Binder design against a DUF5659 domain-containing protein

The target is a DUF5659 domain-containing protein from Candidatus Kaiserbacteria, and the sequence used here may represent just one domain of it.

Target sequence: MGRRDKDTDMTDKTNGNHDIFRTSDLPLAAYLDIAGVPLYQVVHEGNGHGVFEFVDEPGREELVKGWYSGQDPIPSAQAFWQQVRLMKRRLEVEIANTKRT

Starting binder, 75 residues: MADDDDLTVDELFERLERLFAEYERRLNALRRSGGSGDSEAIRELQREMQRRMAPLLRKLNRKLQEEFARRAKDS

Predicted structure:
Amino acid sequence: MGRRDKDTDMTDKTNGNHDIFRTSDLPLAAYLDIAGVPLYQVVHEGNGHGVFEFVDEPGREELVKGWYSGQDPIPSAQAFWQQVRLMKRRLEVEIANTKRT
Amino acid sequence: MADDDDLTVDELFERLERLFAEYERRLNALRRSGGSGDSEAIRELQREMQRRMAPLLRKLNRKLQEEFARRAKDS
Repeated sequence: MGRRDKDTDMTDKTNGNHDIFRTSDLPLAAYLDIAGVPLYQVVHEGNGHGVFEFVDEPGREELVKGWYSGQDPIPSAQAFWQQVRLMKRRLEVEIANTKRT
Repeated sequence: MADDDDLTVDELFERLERLFAEYERRLNALRRSGGSGDSEAIRELQREMQRRMAPLLRKLNRKLQEEFARRAKDS
């Protein structure tokens, strides 16, 4: 019996994915991931072009502006480079999974 | 001497790690010298490092995408 008050979850559940920020800039994607912007998925298109898709939340636009303007402090160079390697690995896995099918 | 366009992905990572280490060292030196006047010096450092890192980051991303395209074809 779903008579508990969950009516807000009906519309909110279906609302989750209509704002997506896409970038093929892997260093930017690593920065956004560290900053806590949710990574929705990693895809590669038929030509092998890798694209990172993020759930677009308030604050993402300012992070991207700070990244390209050079004013945004990188909190840890070590954490950033670890994240860049992780994002590269995610693309490699995605390509391998596509070849399987 | 060696053109940046000929660097491998791993060599670009190493070059960028050296630039980040230089940036952190210079930023720490500016913060250690103290004072609010260092805000302008810090902004100048950030702009300099952005100018030096941005082309390497673009090359890194381009080479990664090319490598992934090549791997996708080799199936």

The site combines a helical surface with strands and loops. Its helices display aromatic side chains such as target W67, F80 and W81 alongside charged ones such as R85, K88 and E92. Nearby lie the target's loop at S24 and D25 and a strand-and-loop stretch from H44 to F52.

All structures and effects on binding described here are computed, not measured, and may be mistaken. Each trial makes substitutions in the binder and is compared with the parent, the best design up to that point. The first parent is the starting minibinder, which cannot be placed on the target with confidence.

Trial 1. Q65N shortens an amide side chain in the binder's second helix, and R71V replaces a long, charged one in the same helix with a small, branched one. Neither old residue has contacts that can be trusted. Predicted binding is weaker, and both substitutions are dropped. The placement remains uncertain, so contacts offer no explanation, although asparagine and valine are both less favorable in a helix than the residues they replace.

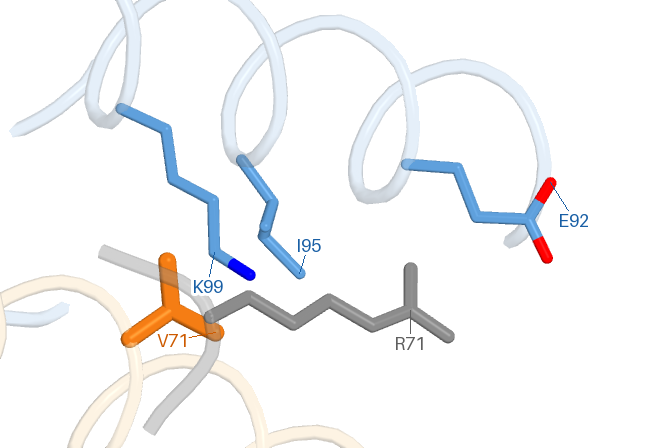
R71V near target E92, I95 and K99, with the old side chain in gray, the new one in orange and target residues in blue. Only one of the repeated predictions is pictured each time, with dashes for its possible hydrogen bonds; the text follows the consensus of the predictions, so the two can differ.

Trial 2. Q65N is now paired with L60Q, which makes a hydrophobic position in the second helix polar. Again the old residues have no dependable contacts. The predicted effect is negative, and the starting design remains the parent. The variant has no reliable pose either. Both trials so far contain Q65N, but neither tests it alone.

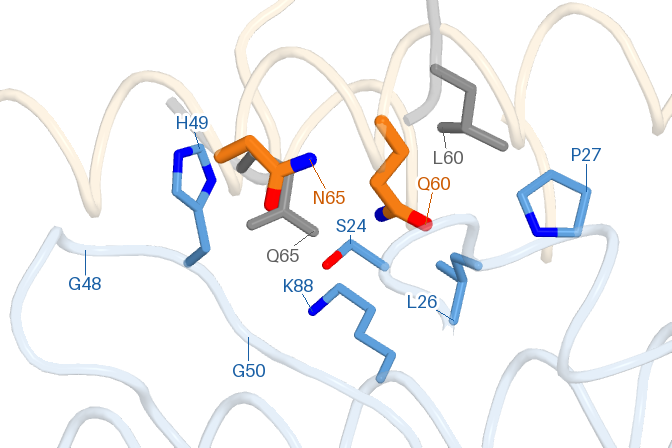
Q65N and L60Q, with target S24, L26, P27, G48, H49, G50 and K88.

Trial 3. Q50H exchanges a flexible amide in the second helix, still without known partners, for an imidazole ring. Predicted binding is stronger, and this design becomes the parent. The binder now has a credible pose, in which its H50 hydrogen-bonds to the backbone of target Y68 and G70 and rests against Y68, S69 and G70. Histidine offers hydrogen bonding on a compact, rigid ring, which may suit the exposed backbone where a target helix gives way to a loop.

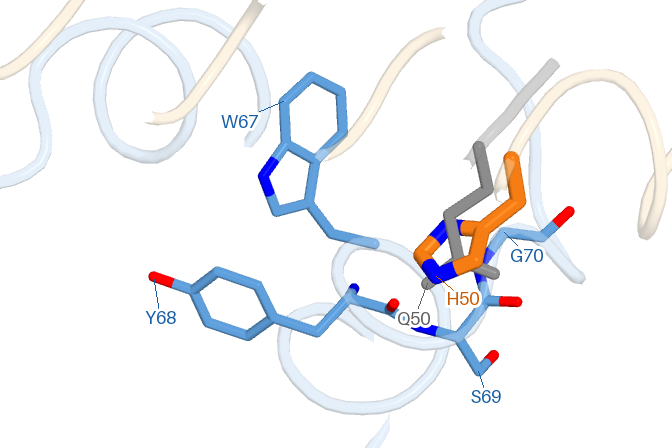
Q50H beside target W67, Y68, S69 and G70.

Trial 4. F68M puts a flexible chain in place of an aromatic ring late in the second helix, where the phenylalanine lies against target L26, G48, K88, L91, E92 and I95. Predicted binding is essentially unchanged, so the parent keeps F68. Methionine reaches the same residues except L26. This patch seems to need hydrophobic bulk, but not necessarily a ring.

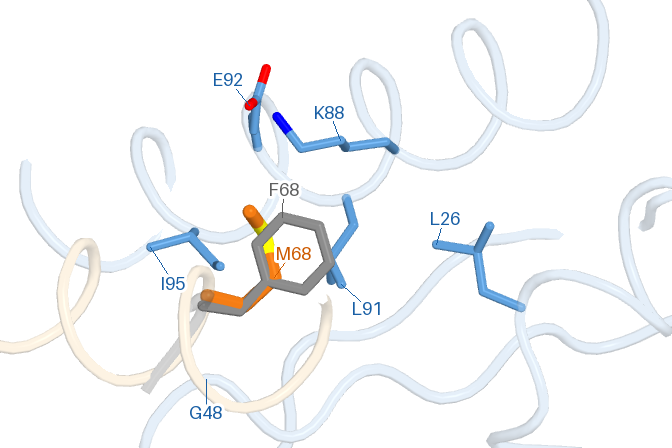
F68M among target L26, G48, K88, L91, E92 and I95.

Trial 5. F13W enlarges an aromatic residue in the binder's first helix that touches target W81 and V84. The predicted effect is positive, and W13 is carried forward. Tryptophan keeps those contacts and extends to target R85 and K88, whose long aliphatic stems make good partners for a broad ring. The added coverage probably explains the gain, though other contacts shift too. Binder H50 moves from target Y68 and S69 to W67, binder Q65 gains a hydrogen bond to the backbone of target G50, and binder E67 loses a salt bridge to target K88.

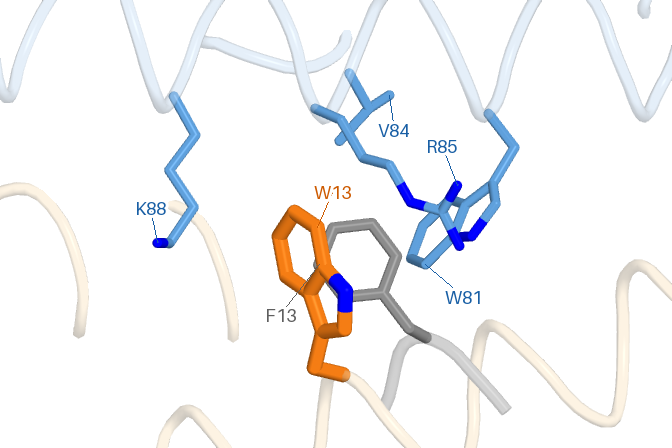
F13W with target W81, V84, R85 and K88.

Trial 6. E17F and E24D both alter the first helix. Binder E17 leans on target W81 and forms a salt bridge with R85, while binder E24 only grazes target Q78. Together they make predicted binding weaker, and the parent is retained. F17 still meets W81 but cannot form the salt bridge, and the shorter D24 finds no lasting partner. Elsewhere, binder W13 loses target K88, and binder R71 comes close to that same positive charge. Any of these changes could contribute, and the cost cannot be assigned to either substitution.

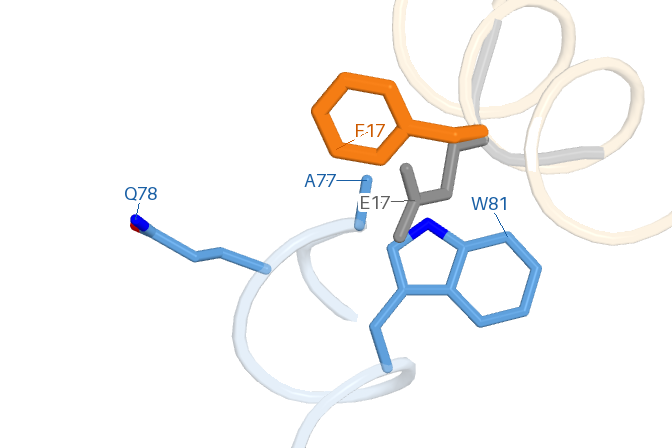
E17F with target A77, Q78 and W81, the old binder being laid onto the new pose.

Trial 7. E17Q removes the charge that pairs with target R85. With it comes F20L, one helical turn along, where the binder's ring sits against target A77, F80 and W81. The result is weaker predicted binding, so neither is kept. Q17 stays on W81 without the salt bridge, and L20 retains A77 and W81 but loses F80. A smaller side chain may fill this aromatic patch less well, though the pairing leaves the cause open.

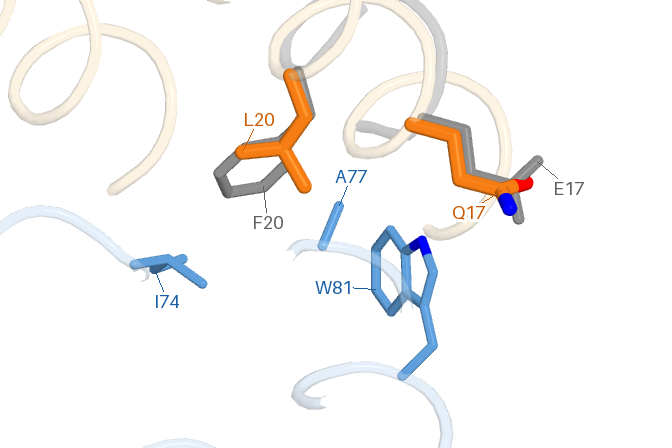
F20L and E17Q with target I74, A77 and W81, the old binder being laid onto the new pose.

Trial 8. H50T and L64Y change the second helix. In this parent, binder H50 hydrogen-bonds to the backbone of target W67 and D72 and touches W67 and I74, while binder L64 rests on target K88. Predicted binding is much weaker, and the pair is discarded. The variant no longer settles into a trustworthy pose. Threonine may be too short to reach the backbone that histidine binds, or tyrosine may crowd the interface.

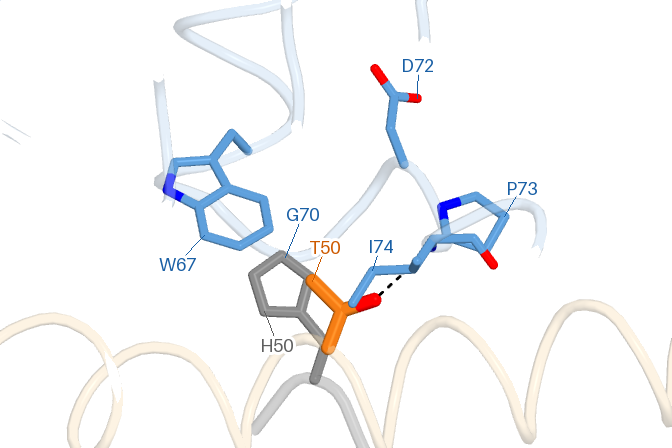
H50T near target W67, G70, D72, P73 and I74.

Trial 9. Q65Y and A72E enlarge residues toward the end of the second helix. Binder Q65 hydrogen-bonds to the backbone of target S24 and G50 and touches G50, while binder A72 hardly reaches target H44. Here the predicted effect is positive, and both enter the parent. Y65 preserves the backbone hydrogen bonds and adds packing against target S24, H49 and L91. E72 hydrogen-bonds to target H44 and the backbone of N47 and G48, and binder R71 gains a salt bridge to target E92. Tyrosine plausibly does the polar work of glutamine while covering more surface, but the credit belongs to the pair.

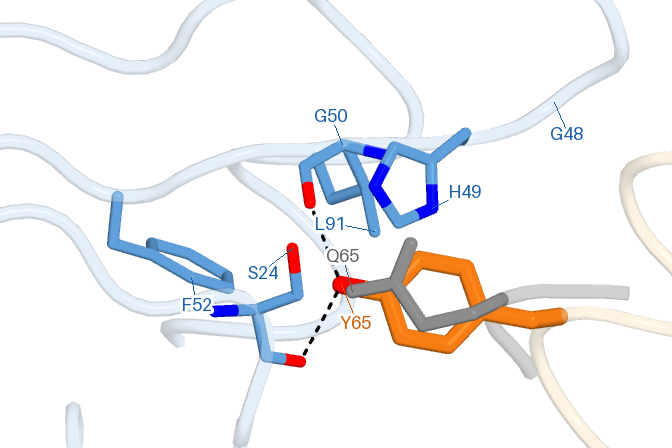
Q65Y among target S24, G48, H49, G50, F52 and L91.

Trial 10. H50W is combined with L60I. Binder H50 now hydrogen-bonds to the backbone of target W67 and lies against W67 and G70, whereas binder L60 only brushes target W81. The predicted effect is strongly negative, and the parent stands. Once more the binder cannot be placed reliably. Tryptophan may be too large for the space beside the target backbone. Replacements both smaller and larger than histidine have now accompanied a loss of pose, although each came with another substitution.

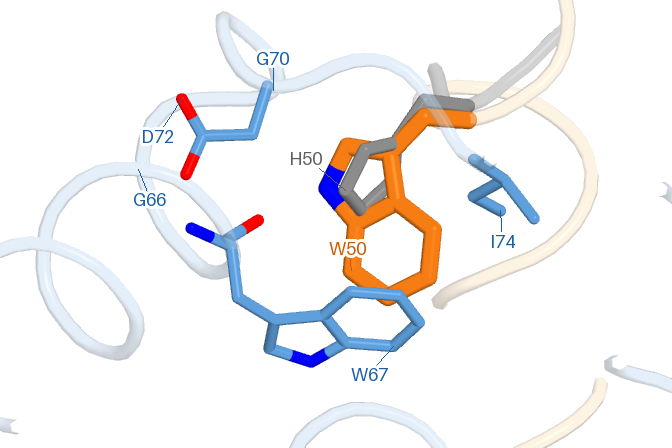
H50W with target G66, W67, G70, D72 and I74, the variant being laid onto the earlier design's pose.

Trial 11. Q46L and A54M add hydrophobic surface on either side of binder H50. The old Q46 touches target P73, and A54 has no consistent partner. Predicted binding becomes stronger, making this the new parent. L46 stays on P73, while M54 reaches target W67 and Y68. Its binder neighbor M53 also gains target W67 and I74, as H50 gives up its packing on W67. Nonpolar side chains likely suit these proline and aromatic rings, though the separate contributions are unknown.

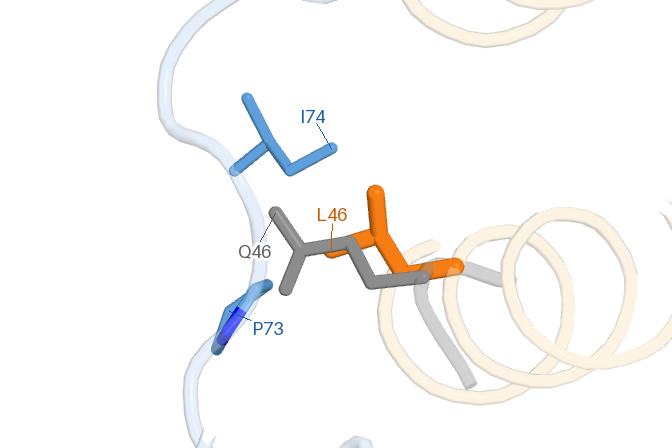
Q46L beside target P73 and I74.

Trial 12. E24A trims a glutamate in the first helix that, in the current parent, hydrogen-bonds to the backbone of target A77 and lies against A77 and Q78. Predicted binding is far weaker, and E24 stays. Alanine makes no persistent contact with the target. The glutamate probably secures this end of the helix by reaching exposed target backbone. That fits trial 6, where the shorter aspartate also lacked a partner. It also shows that a residue on the fringe of one pose can matter greatly in a later one.

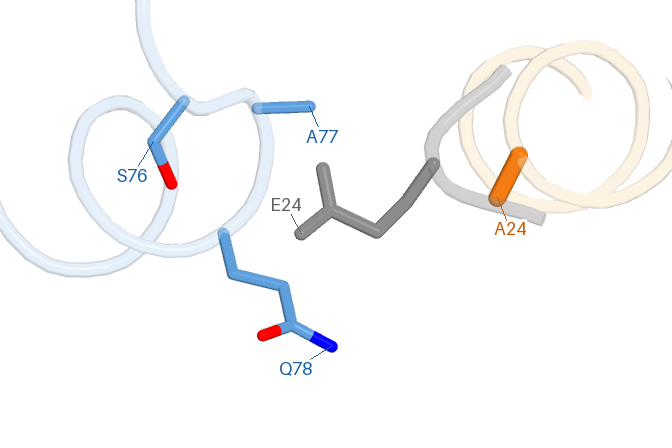
E24A near target S76, A77 and Q78.

Trial 13. E17S, made alone, shortens the binder residue that touches target W81 and pairs with R85. The predicted effect is about neutral, and the parent keeps E17. Serine gives up the salt bridge but still touches W81 and now hydrogen-bonds to it. Binder E24 also gains a hydrogen bond to the backbone of target Q78. The salt bridge therefore looks replaceable, which cautions against blaming its loss alone for trials 6 and 7.

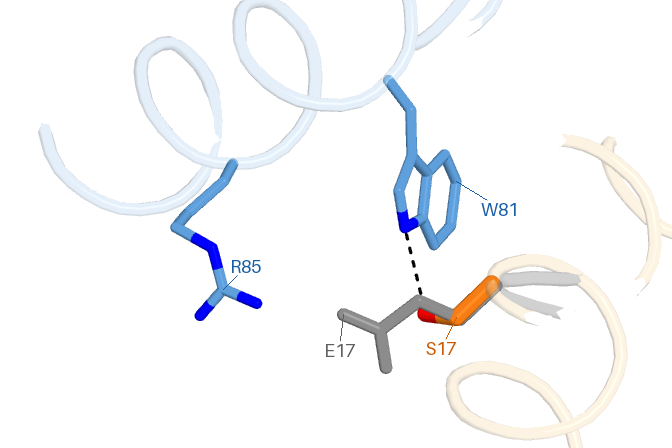
E17S with target W81 and R85.

Trial 14. W13F and F68L shrink an aromatic residue in each helix. Binder W13 covers target W81, V84, R85 and K88, and binder F68 covers target G48, L91, E92 and I95. Predicted binding turns out weaker, so both are rejected. F13 loses V84, L68 loses E92, and binder E24 loses its hydrogen bond to target A77. Reduced coverage is a likely cause. This agrees with trial 5 for position 13, but leaves the effect of leucine at 68 unresolved.

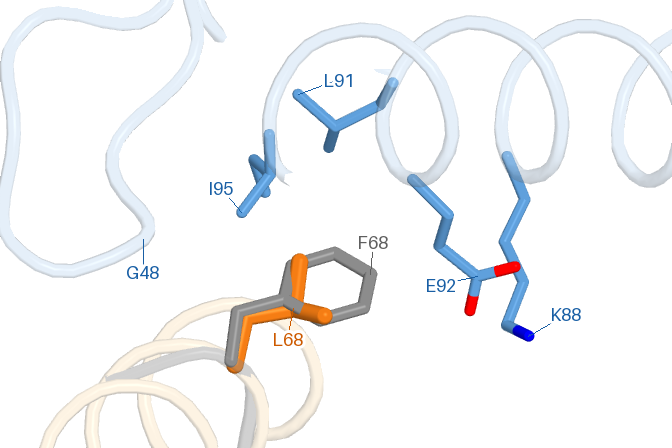
F68L with target G48, K88, L91, E92 and I95.

Trial 15. L16G removes a side chain in the first helix that lies against target W81. A large negative effect is predicted, and L16 is retained. Glycine scarcely meets W81. The substitution probably costs twice, by uncovering part of the tryptophan and by putting a very flexible residue inside a helix.

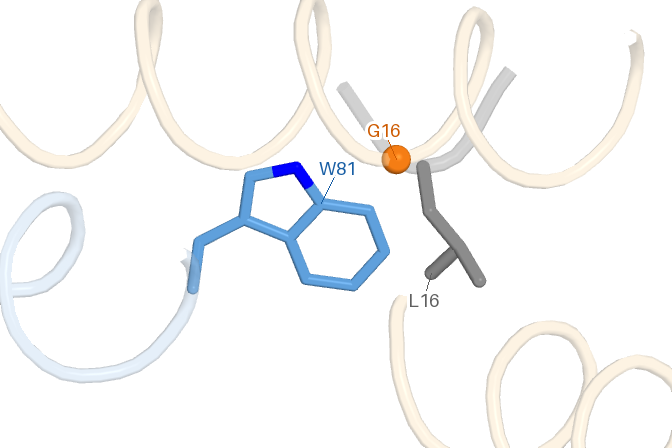
L16G beside target W81.

Trial 16. M54L and N61W both lie in the second helix. Binder M54 touches target W67 and Y68, while binder N61 hydrogen-bonds to the backbone of target S24 and L26 and sits against D25 and P27. The pair makes predicted binding much weaker and is not kept. L54 reaches only W67. W61 touches target D25, L26 and P27 but makes neither backbone hydrogen bond. Losing that polar fit is a plausible cause, although the lost Y68 contact may also count.

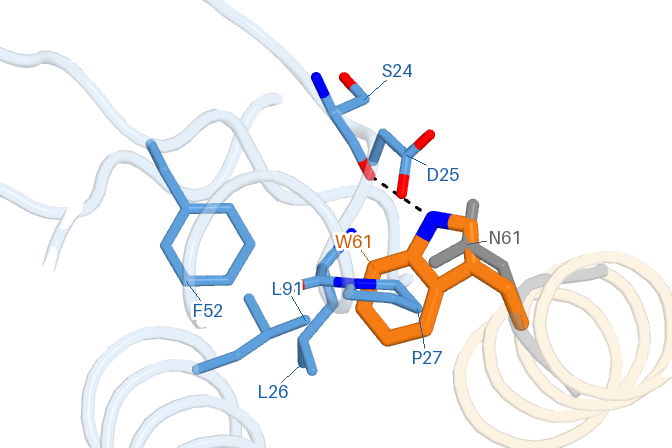
N61W among target S24, D25, L26, P27, F52 and L91.

The best design overall is the one from trial 11, carrying F13W, Q46L, Q50H, A54M, Q65Y and A72E. Its predicted binding is far stronger than that of the starting design, and its interface is modelled with confidence.

Final binder: MADDDDLTVDELWERLERLFAEYERRLNALRRSGGSGDSEAIRELLREMHRRMMPLLRKLNRKLYEEFARREKDS

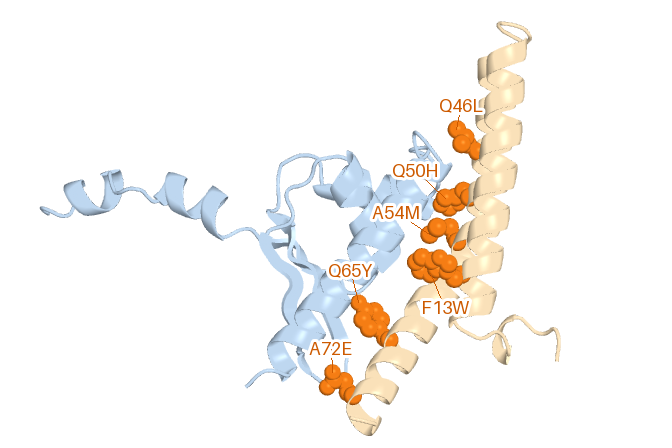
The whole final complex, with the target in pale blue, the binder in pale orange and side chains that differ from the start as orange spheres.

The predictions favor a binder whose first helix surrounds target W81 with large hydrophobic side chains: tryptophan at binder position 13, leucine at 16 and phenylalanine at 20. They also favor glutamate at 24, long enough to reach the backbone of target A77. Position 17 accepts either glutamate or serine.

On the second helix, the favored design places L46, M53, M54 and L57 over the target patch formed by P27, W67, Y68, P73, I74 and F80. Position 68 suits phenylalanine or methionine against target L91 and I95. Polar groups meet the target backbone, with binder H50 at W67 and G70, binder N61 at S24 and L26, and binder Y65 at S24 and G50. Binder E72 is less certain, since in the final model it touches target N47 and K99 without its earlier hydrogen bonds.

The clearest changes to avoid, according to the predictions, are stripping the side chains from binder L16 or E24. Paired substitutions also argue, less directly, against shrinking F20, replacing H50 with threonine or tryptophan, and trading the backbone hydrogen bonds of N61 for bulk.